Scientist: The target is the Auto-transporter adhesin head GIN domain-containing protein.

Target sequence: MLCIKGGASMTICNDTLHCGSDFTRQYIIEGEHDFTGATAVMKIRTKNDVALVSAACSVAKNVVTAKIPGNVSLAISRRYQSARYDVFIQKPDEYSYKIIMGDMQIVQEESLH

Starting minibinder: SIFDYITIPELVELLLNILEKAVEEGTKEAISEALNIVSELTYAYYKALPDKQEEFIDKYEKVNKERFGDLFPFYYIRVLELDKDGNVIGAN

Modelled complex:
């Protein structure tokens, strides 16, 4: 997975969601930053704005942990094979900041339906 | 592409003016919205003109630092892929 500097205060990384498998990512904010108390949001949508899934996000210091259980992604309609995602982080009383975005390839399962 | 009609200095100026107007408005909602707009336009630019990416980043970082100091820092993100037991099975 290749990630590049976005030039607009965010990173661009393309990723892949395998439906039916647990999806876990840690988004580590370089530089030993402390985002304790912040909230994070990760959503996956088609380019036509169809909501596919949201990850369960938690923040510990400089790490956002994002999880999508396989039983949740299994419910994504098989017609969808390409999406986009982003992750936002927001400290209390601060701006909401898009830290990462990219394409999300959706790989549908063959054995679990 | 509409990006064929704009130079990198012009695009950077446009993007940073969007941020500057939001800072002048001064609400967290305005700044959050402006940051998202700038991010989406940057992503669209890279998709349309991938060979311009490095030149754009160099210019953006310089002018962003000059205009805003550290108000809008770049956060480089390391991405780890974990299995169900928490073991790292991939990284960027």
């Amino acid at each position: 997975m290749l990630c590049i500097k976005g030039g607009a205060s965010m990173t661009i990384c393309n990723d892949t969601l395998h439906c039916g498998s647990d999806f876990t990512r840690q988004y580590i904010i370089e530089g030993e930053h402390d985002f304790t108390g912040a909230t994070a949001v990760m959503k996956i949508r088609t380019k036509n704005d169809v909501a596919l899934v949201s990850a369960a996000c938690s923040v510990a210091k400089n790490v956002v942990t994002a999880k999508i259980p396989g039983n949740v992604s299994l419910a994504i309609s098989r017609r969808y094979q390409s999406a986009r995602y982003d992750v936002f982080i927001q400290k209390p009383d601060e701006y909401s900041y898009k830290i990462i975005m990219g394409d999300m390839q959706i790989v549908q399962e063959e054995s679990l339906h | 592409s509409i990006f064929d009609y704009i130079t990198i200095p012009e695009l950077v100026e446009l993007l940073l003016n969007i941020l500057e107007k939001a800072v002048e408005e001064g609400t967290k909602e305005a700044i959050s919205e402006a940051l998202n707009i700038v991010s989406e336009l940057t992503y669209a630019y890279y998709k349309a003109l991938p060979d311009k990416q490095e030149e754009f980043i160099d210019k953006y970082e310089k002018v962003n630092k000059e205009r805003f100091g550290d108000l809008f820092p770049f956060y480089y993100i390391r991405v780890l892929e974990l299995d169900k037991d928490g073991n790292v099975i991939g990284a960027n």

Colleague: All the structures and changes in binding we discuss are computed predictions, not measurements.

Scientist: What does F72A do to the binder in the first round?

Colleague: It is predicted to be deleterious. In the binder's loop, F72 hydrogen-bonds through its backbone to the target's S9, whereas A72 makes no lasting contact. Alanine has the same backbone, so the ring probably helps position the loop. We keep the starting design.

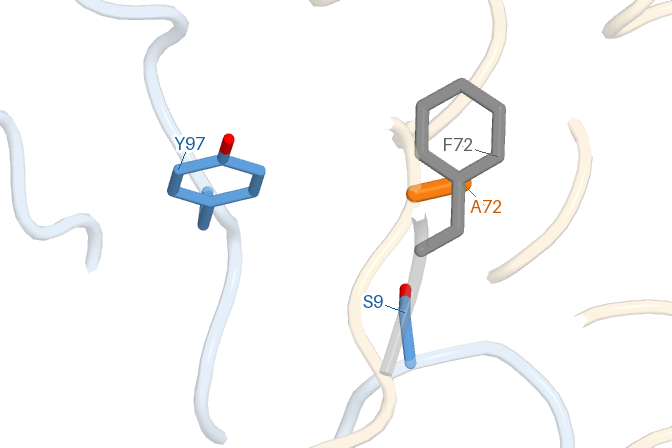
F72A near target S9 and Y97, with the old side chain in gray, the new one in orange and target residues in blue. Each close-up shows one of several predicted models, with close polar atoms joined by dashes; some don't hold up in repeat predictions, and the text doesn't count them.

Scientist: And Q53Y?

Colleague: That swap is predicted to boost binding. Glutamine, in the binder's third helix, rests against target I4. Tyrosine keeps that contact and adds a hydrogen bond to the backbone of target K5, although the binder's E61 loses its salt bridge to that lysine. A ring with a polar tip seems to suit a hydrophobic side chain beside exposed backbone. This becomes the best design so far.

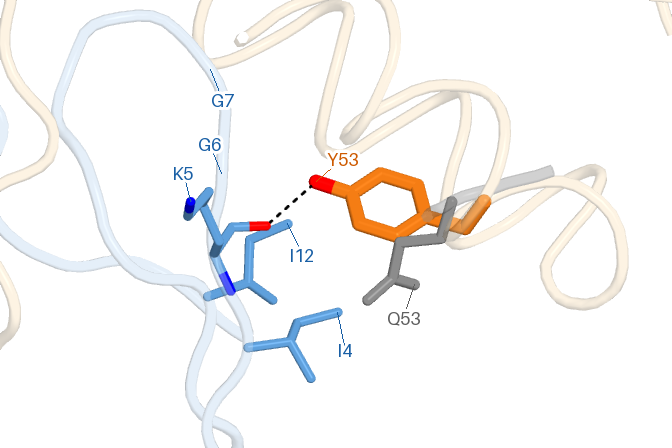
Q53Y with target I4, K5 and I12.

Scientist: What about T42H+Y46W+L82S on top of that?

Colleague: The result is expected to be a much weaker binder. In the second helix, H42 adds target G6 to threonine's contact with G7, and W46 reaches target N14 as well as I4 and I12. In the binder's strand, however, S82 loses leucine's backbone hydrogen bond to target T24 and its packing against T24 and Q26. Loosened strand pairing may be the cost, but the swaps cannot be separated.

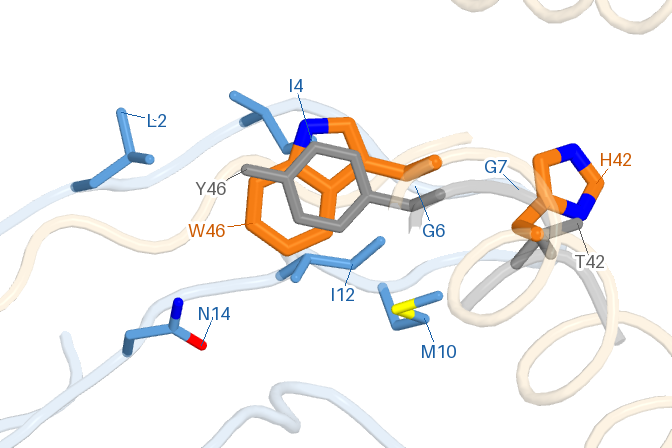
T42H and Y46W with target I4, G6, G7, I12 and N14.

Scientist: How does Y43F+Y46I+E61R fare?

Colleague: It is predicted to diminish binding sharply. F43, in the second helix, keeps tyrosine's packing but not its hydrogen bonds to target D103. I46 only grazes target I4 and leaves I12, while R61 loses glutamate's contact with target K5. Less hydrophobic cover and a positive charge near a lysine are both plausible causes.

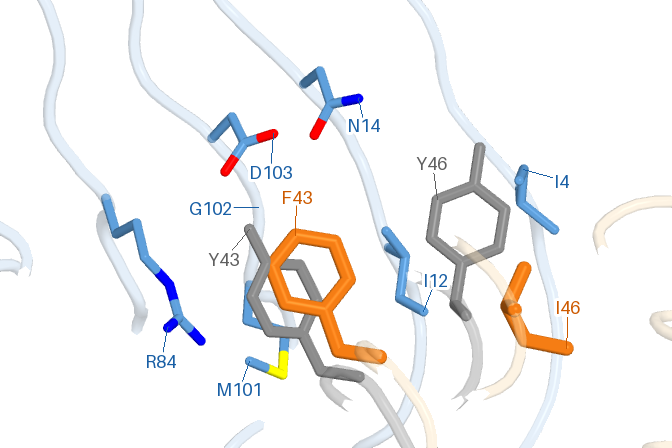
Y43F and Y46I with target I4, I12, M101 and D103.

Scientist: Suppose the swap is Y60V.

Colleague: A weaker binder is expected. From the third helix, Y60 lies against target G7 and hydrogen-bonds to the backbone of A8. Valine does neither. Glycine leaves the backbone open to a flat ring, and valine is probably too short to reach it.

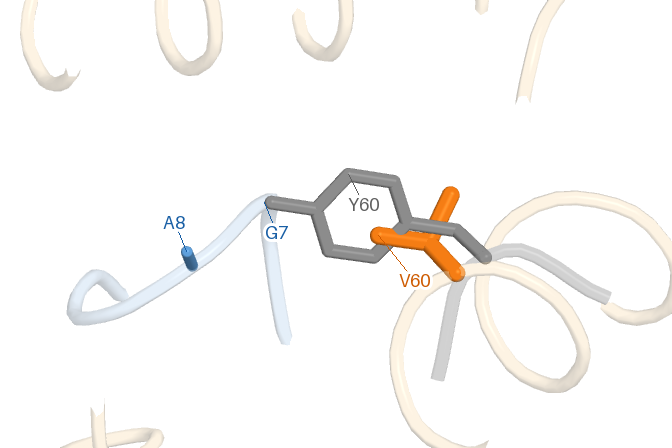
Y60V with target G7 and A8.

Scientist: And Y43Q alone?

Colleague: It is predicted to be deleterious. The binder's tyrosine covers target I12, R84, M101 and G102 and hydrogen-bonds to D103. Glutamine retains only the M101 contact, which suggests that a flexible, polar side chain is a poor substitute for a ring on this largely hydrophobic patch.

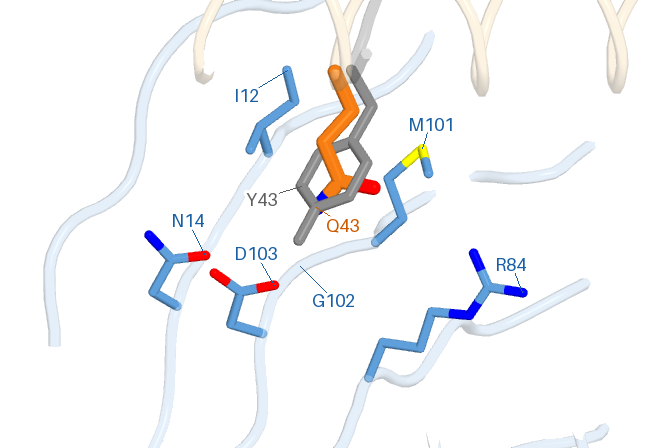
Y43Q with target I12, R84, M101, G102 and D103.

Scientist: What happens with K47P+I77L+V79L?

Colleague: This is predicted to be strongly deleterious, though the complex is too uncertain to describe new contacts. Beforehand, K47 forms a salt bridge with target D103, I77 sits against target T11, Y27, I29 and I99, and V79 against M1 and Y27. Proline may disrupt the second helix, and leucine favors a strand less than isoleucine or valine does, but both explanations are conjecture.

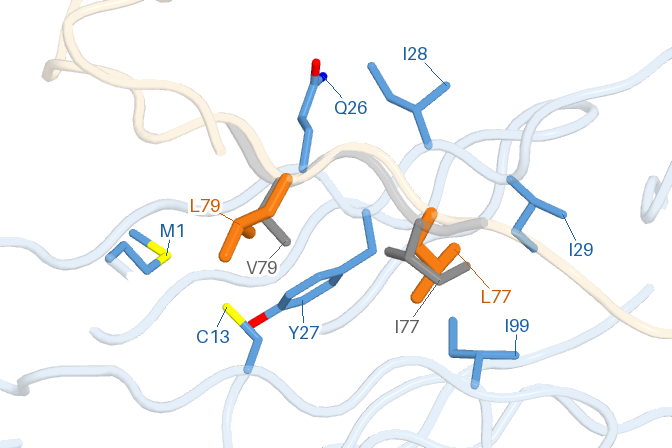
I77L and V79L with target M1, Y27, I29 and I99.

Scientist: How about Y43F+P73A+Y75E?

Colleague: Together they are expected to make a stronger binder. F43 still covers target I12, M101 and G102, while losing R84 and D103. In the loop, A73 keeps proline's backbone hydrogen bond to target S9. E75 gives up tyrosine's contacts with target S9, T11 and Y97, stays against I29 and H33, and gains a hydrogen bond to H33.

Scientist: Which swap deserves the credit?

Colleague: None is isolated. Glutamate may be a good partner for the histidine, and the hydroxyl at 43 appears dispensable in this setting. All three join Y53 in the best design so far.

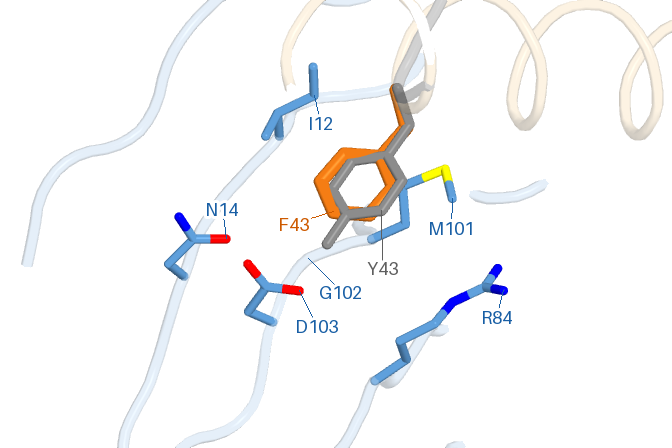
Y43F with target I12, M101, G102 and D103.

Scientist: From there, what does S32Y+T42D+A73T do?

Colleague: It is predicted to diminish binding greatly. In the second helix, Y32 trades serine's hydrogen bonds to target S96 for packing and a bond to the E94 backbone, while binder K28 and I31 come away from target Y95. D42 hydrogen-bonds to the backbone of target G7 but no longer lies against G6, and T73 loses target S9. The bulky ring may displace the helix, and aspartate may be uncomfortable beside target M10.

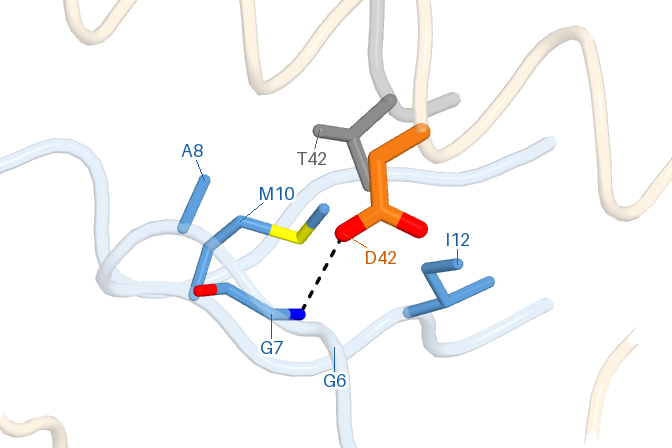
T42D with target G6, G7 and M10.

Scientist: And S32Y+Y53M+L82Y?

Colleague: A far weaker binder is expected. Y32 hydrogen-bonds to the backbone of target E94 and S96, and binder K28 and I31 again lose Y95. M53 keeps target I4 but drops tyrosine's I12 contact and K5 hydrogen bond. Y82 preserves the strand pairing and adds a hydrogen bond to target Q26. The new bonds apparently fail to offset the losses.

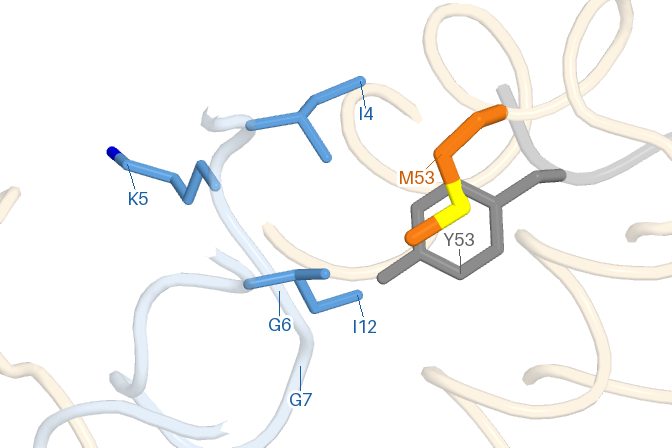
Y53M with target I4, K5 and I12.

Scientist: What comes of L35Y+Y60T+E61K?

Colleague: That set is predicted to be highly deleterious. In the second helix, Y35 keeps target A8 and Y97, gives up Y95 and gains a hydrogen bond to S9. T60 loses tyrosine's hold on target G7 and A8, and K61 merely brushes target K5, a like charge. The loss at 60 echoes Y60V, though any of the swaps could contribute.

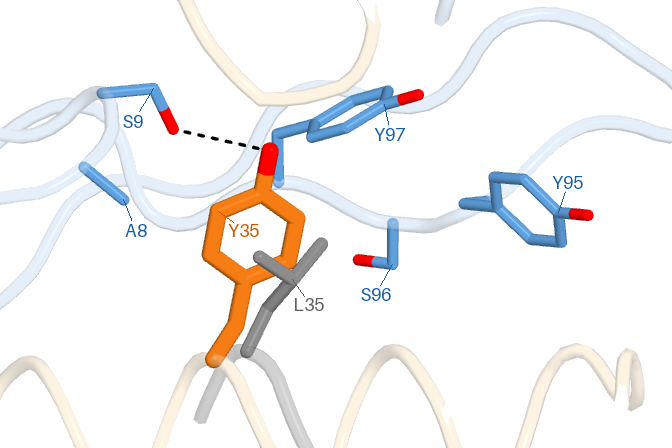
L35Y with target A8, S9, Y95 and Y97.

Scientist: And L35M+S39A+A73L?

Colleague: This round is predicted to be neutral. M35 meets target A8, Y95 and Y97, just as leucine does. A39 settles against target M10, which serine only skims, while L73 loses the backbone hydrogen bond to target S9. These nonpolar swaps may be tolerated, or their effects may cancel. They are not carried forward.

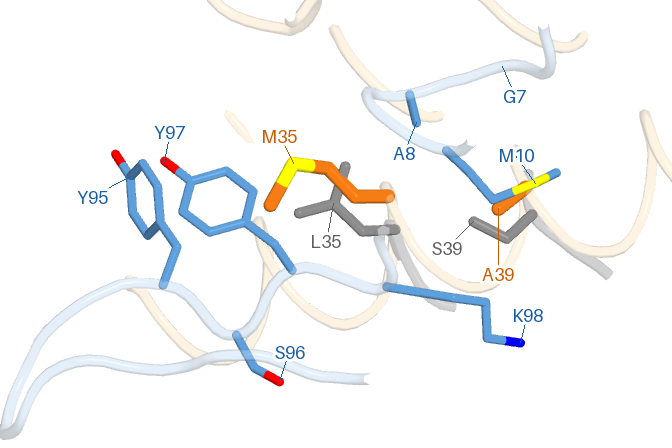
L35M and S39A with target A8, M10, Y95 and Y97.

Scientist: What does S39E+R78S+E81Y give?

Colleague: It is expected to be a much weaker binder. E39 gains a salt bridge to target K98 and presses against A8 and M10. In the strand, S78 keeps its backbone bond to target I28 but exchanges arginine's packing there for a hydrogen bond to E30. Y81 touches target M1 and R25 but cannot form glutamate's salt bridge with R25. That loss, or a charge placed against hydrophobic residues at 39, could outweigh the gains.

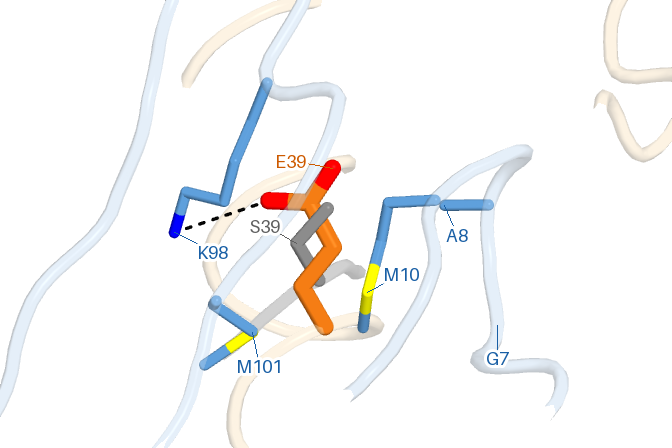
S39E with target A8, M10 and K98.

Scientist: How about S32K+L71Y+E75V?

Colleague: The combination is predicted to diminish binding. K32 loses serine's hydrogen bonds to target S96. In the loop, Y71 lacks even leucine's faint contact with target Y95, and V75 loses the hydrogen bond to target H33 and hardly meets I29. Short polar partners may suit S96 and H33 better than these replacements do.

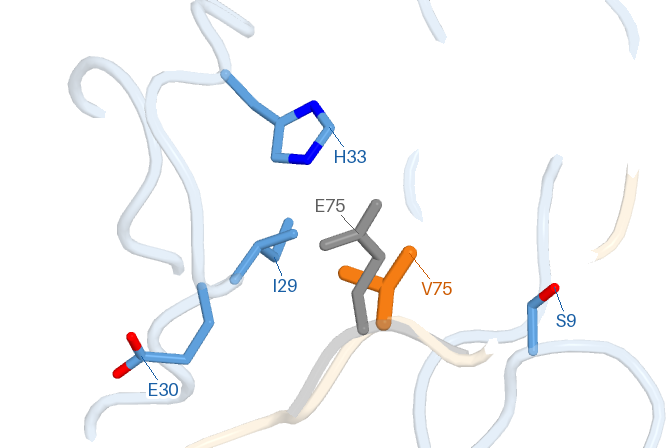
E75V with target I29 and H33.

Scientist: And K28R+Y53W+Y60F?

Colleague: It is predicted to be severely deleterious. In the second helix, R28 only grazes target E94 and Y95, where lysine rests closely. W53 still covers target I4 and I12, and F60 lies against G7 and A8, but the tyrosines' hydrogen bonds to the K5 and A8 backbone are gone. Rings alone may not suffice here, though the arginine could share the blame.

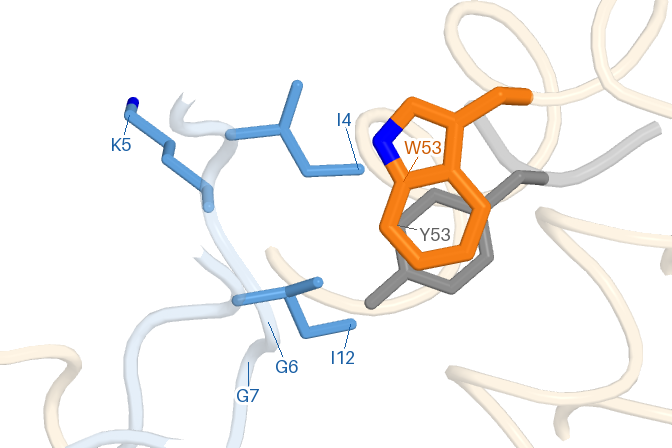
Y53W with target I4, K5 and I12.

Scientist: What is the effect of E81R?

Colleague: It is predicted to diminish binding substantially. The binder's side chain stays against target R25, but a salt bridge becomes a meeting of positive charges. As this is a single swap, it is good evidence that the strand prefers an acid here.

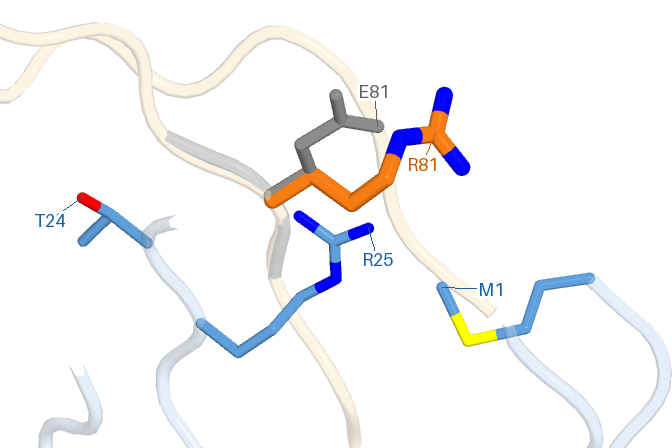
E81R with target R25.

Scientist: And Y60G+A73S+L82N?

Colleague: A much weaker binder is expected. G60 has no side chain to reach target G7 or A8, and S73 loses the backbone hydrogen bond to target S9. N82 keeps leucine's contacts and adds a hydrogen bond to target Q26. Removing the ring at 60 is a plausible cause, and glycine may also destabilize the helix.

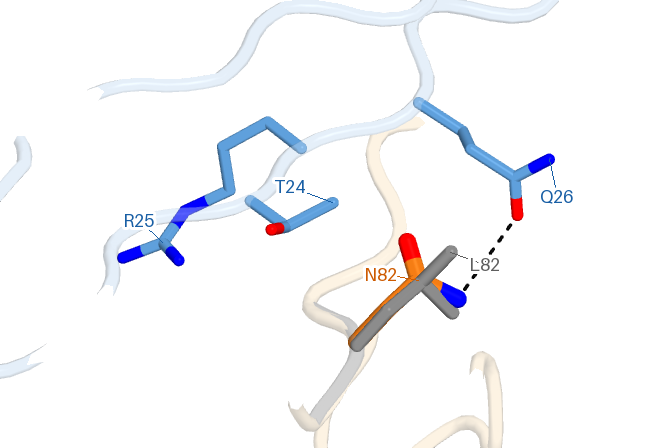
L82N with target T24 and Q26.

Scientist: What about K84M?

Colleague: That is predicted to be strongly deleterious. This lysine, in a binder loop after the strand, has only a glancing contact with target D22, and methionine has no consistent one. Longer-range attraction to the aspartate might matter, but the contacts do not explain so large an effect.

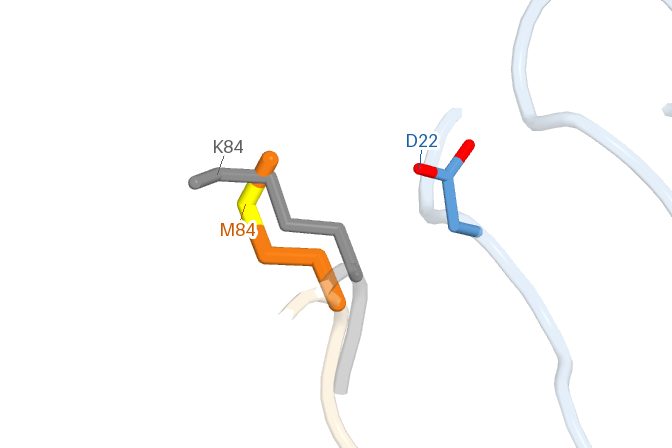
K84M with target D22.

Scientist: And E40K+E61A+I77A?

Colleague: The trio is expected to give a far weaker binder. In the second helix, K40 escapes glutamate's like charge at target D86 but forfeits the salt bridge to K98. A61 loses target K5. A77 hydrogen-bonds through its backbone to target T11 but gives up isoleucine's packing against T11, Y27, I29 and I100, probably leaving a hydrophobic site unfilled. The individual costs are unknown.

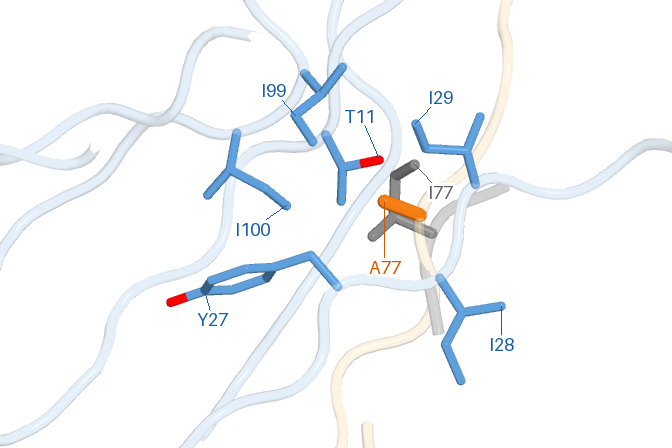
I77A with target T11, Y27, I29 and I100.

Scientist: Which design is best overall?

Colleague: The one carrying Y43F+Q53Y+P73A+Y75E. It is expected to be a much stronger binder than the start, and its interface is modelled with confidence.

Final sequence: SIFDYITIPELVELLLNILEKAVEEGTKEAISEALNIVSELTFAYYKALPDKYEEFIDKYEKVNKERFGDLFAFEYIRVLELDKDGNVIGAN

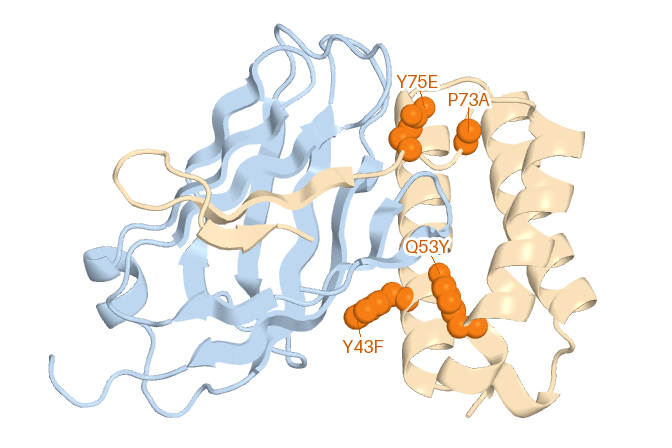
The whole final complex, with the target in pale blue, the binder in pale orange and side chains that differ from the start as orange spheres.

Scientist: So what does this target want from a binder?

Colleague: The predictions favor helices that lay rings over its hydrophobic side chains and exposed backbone. Binder position 43 wants an aromatic residue against target I12, M101 and G102. Tyrosine suits 53, over target I4 and I12, and 60, over G7, with hydrogen bonds to the backbone of K5 and A8. Binder Y46 and a nonpolar residue at 35 extend the packing, while phenylalanine at 72 appears to support the loop beside target S9.

They also favor a strand that pairs with the target's backbone through binder residues 76, 78, 80 and 82, with hydrophobic I77 and V79 against target Y27. An acid at 81, facing target R25, has the clearest support among the charges, and the binder's K84 is worth keeping although its role is unclear. Binder E40 opposite target K98, K47 opposite D103, E75 opposite H33 and a small serine at 32 beside S96 all fit, but their evidence comes from combined swaps.

The predictions argue against replacing the rings at 43, 60 or 72 with small or flexible side chains, and against a positive charge facing target R25. Less certainly, they disfavor bulk at 32, proline at 47, and new hydrogen bonds gained at the expense of packing.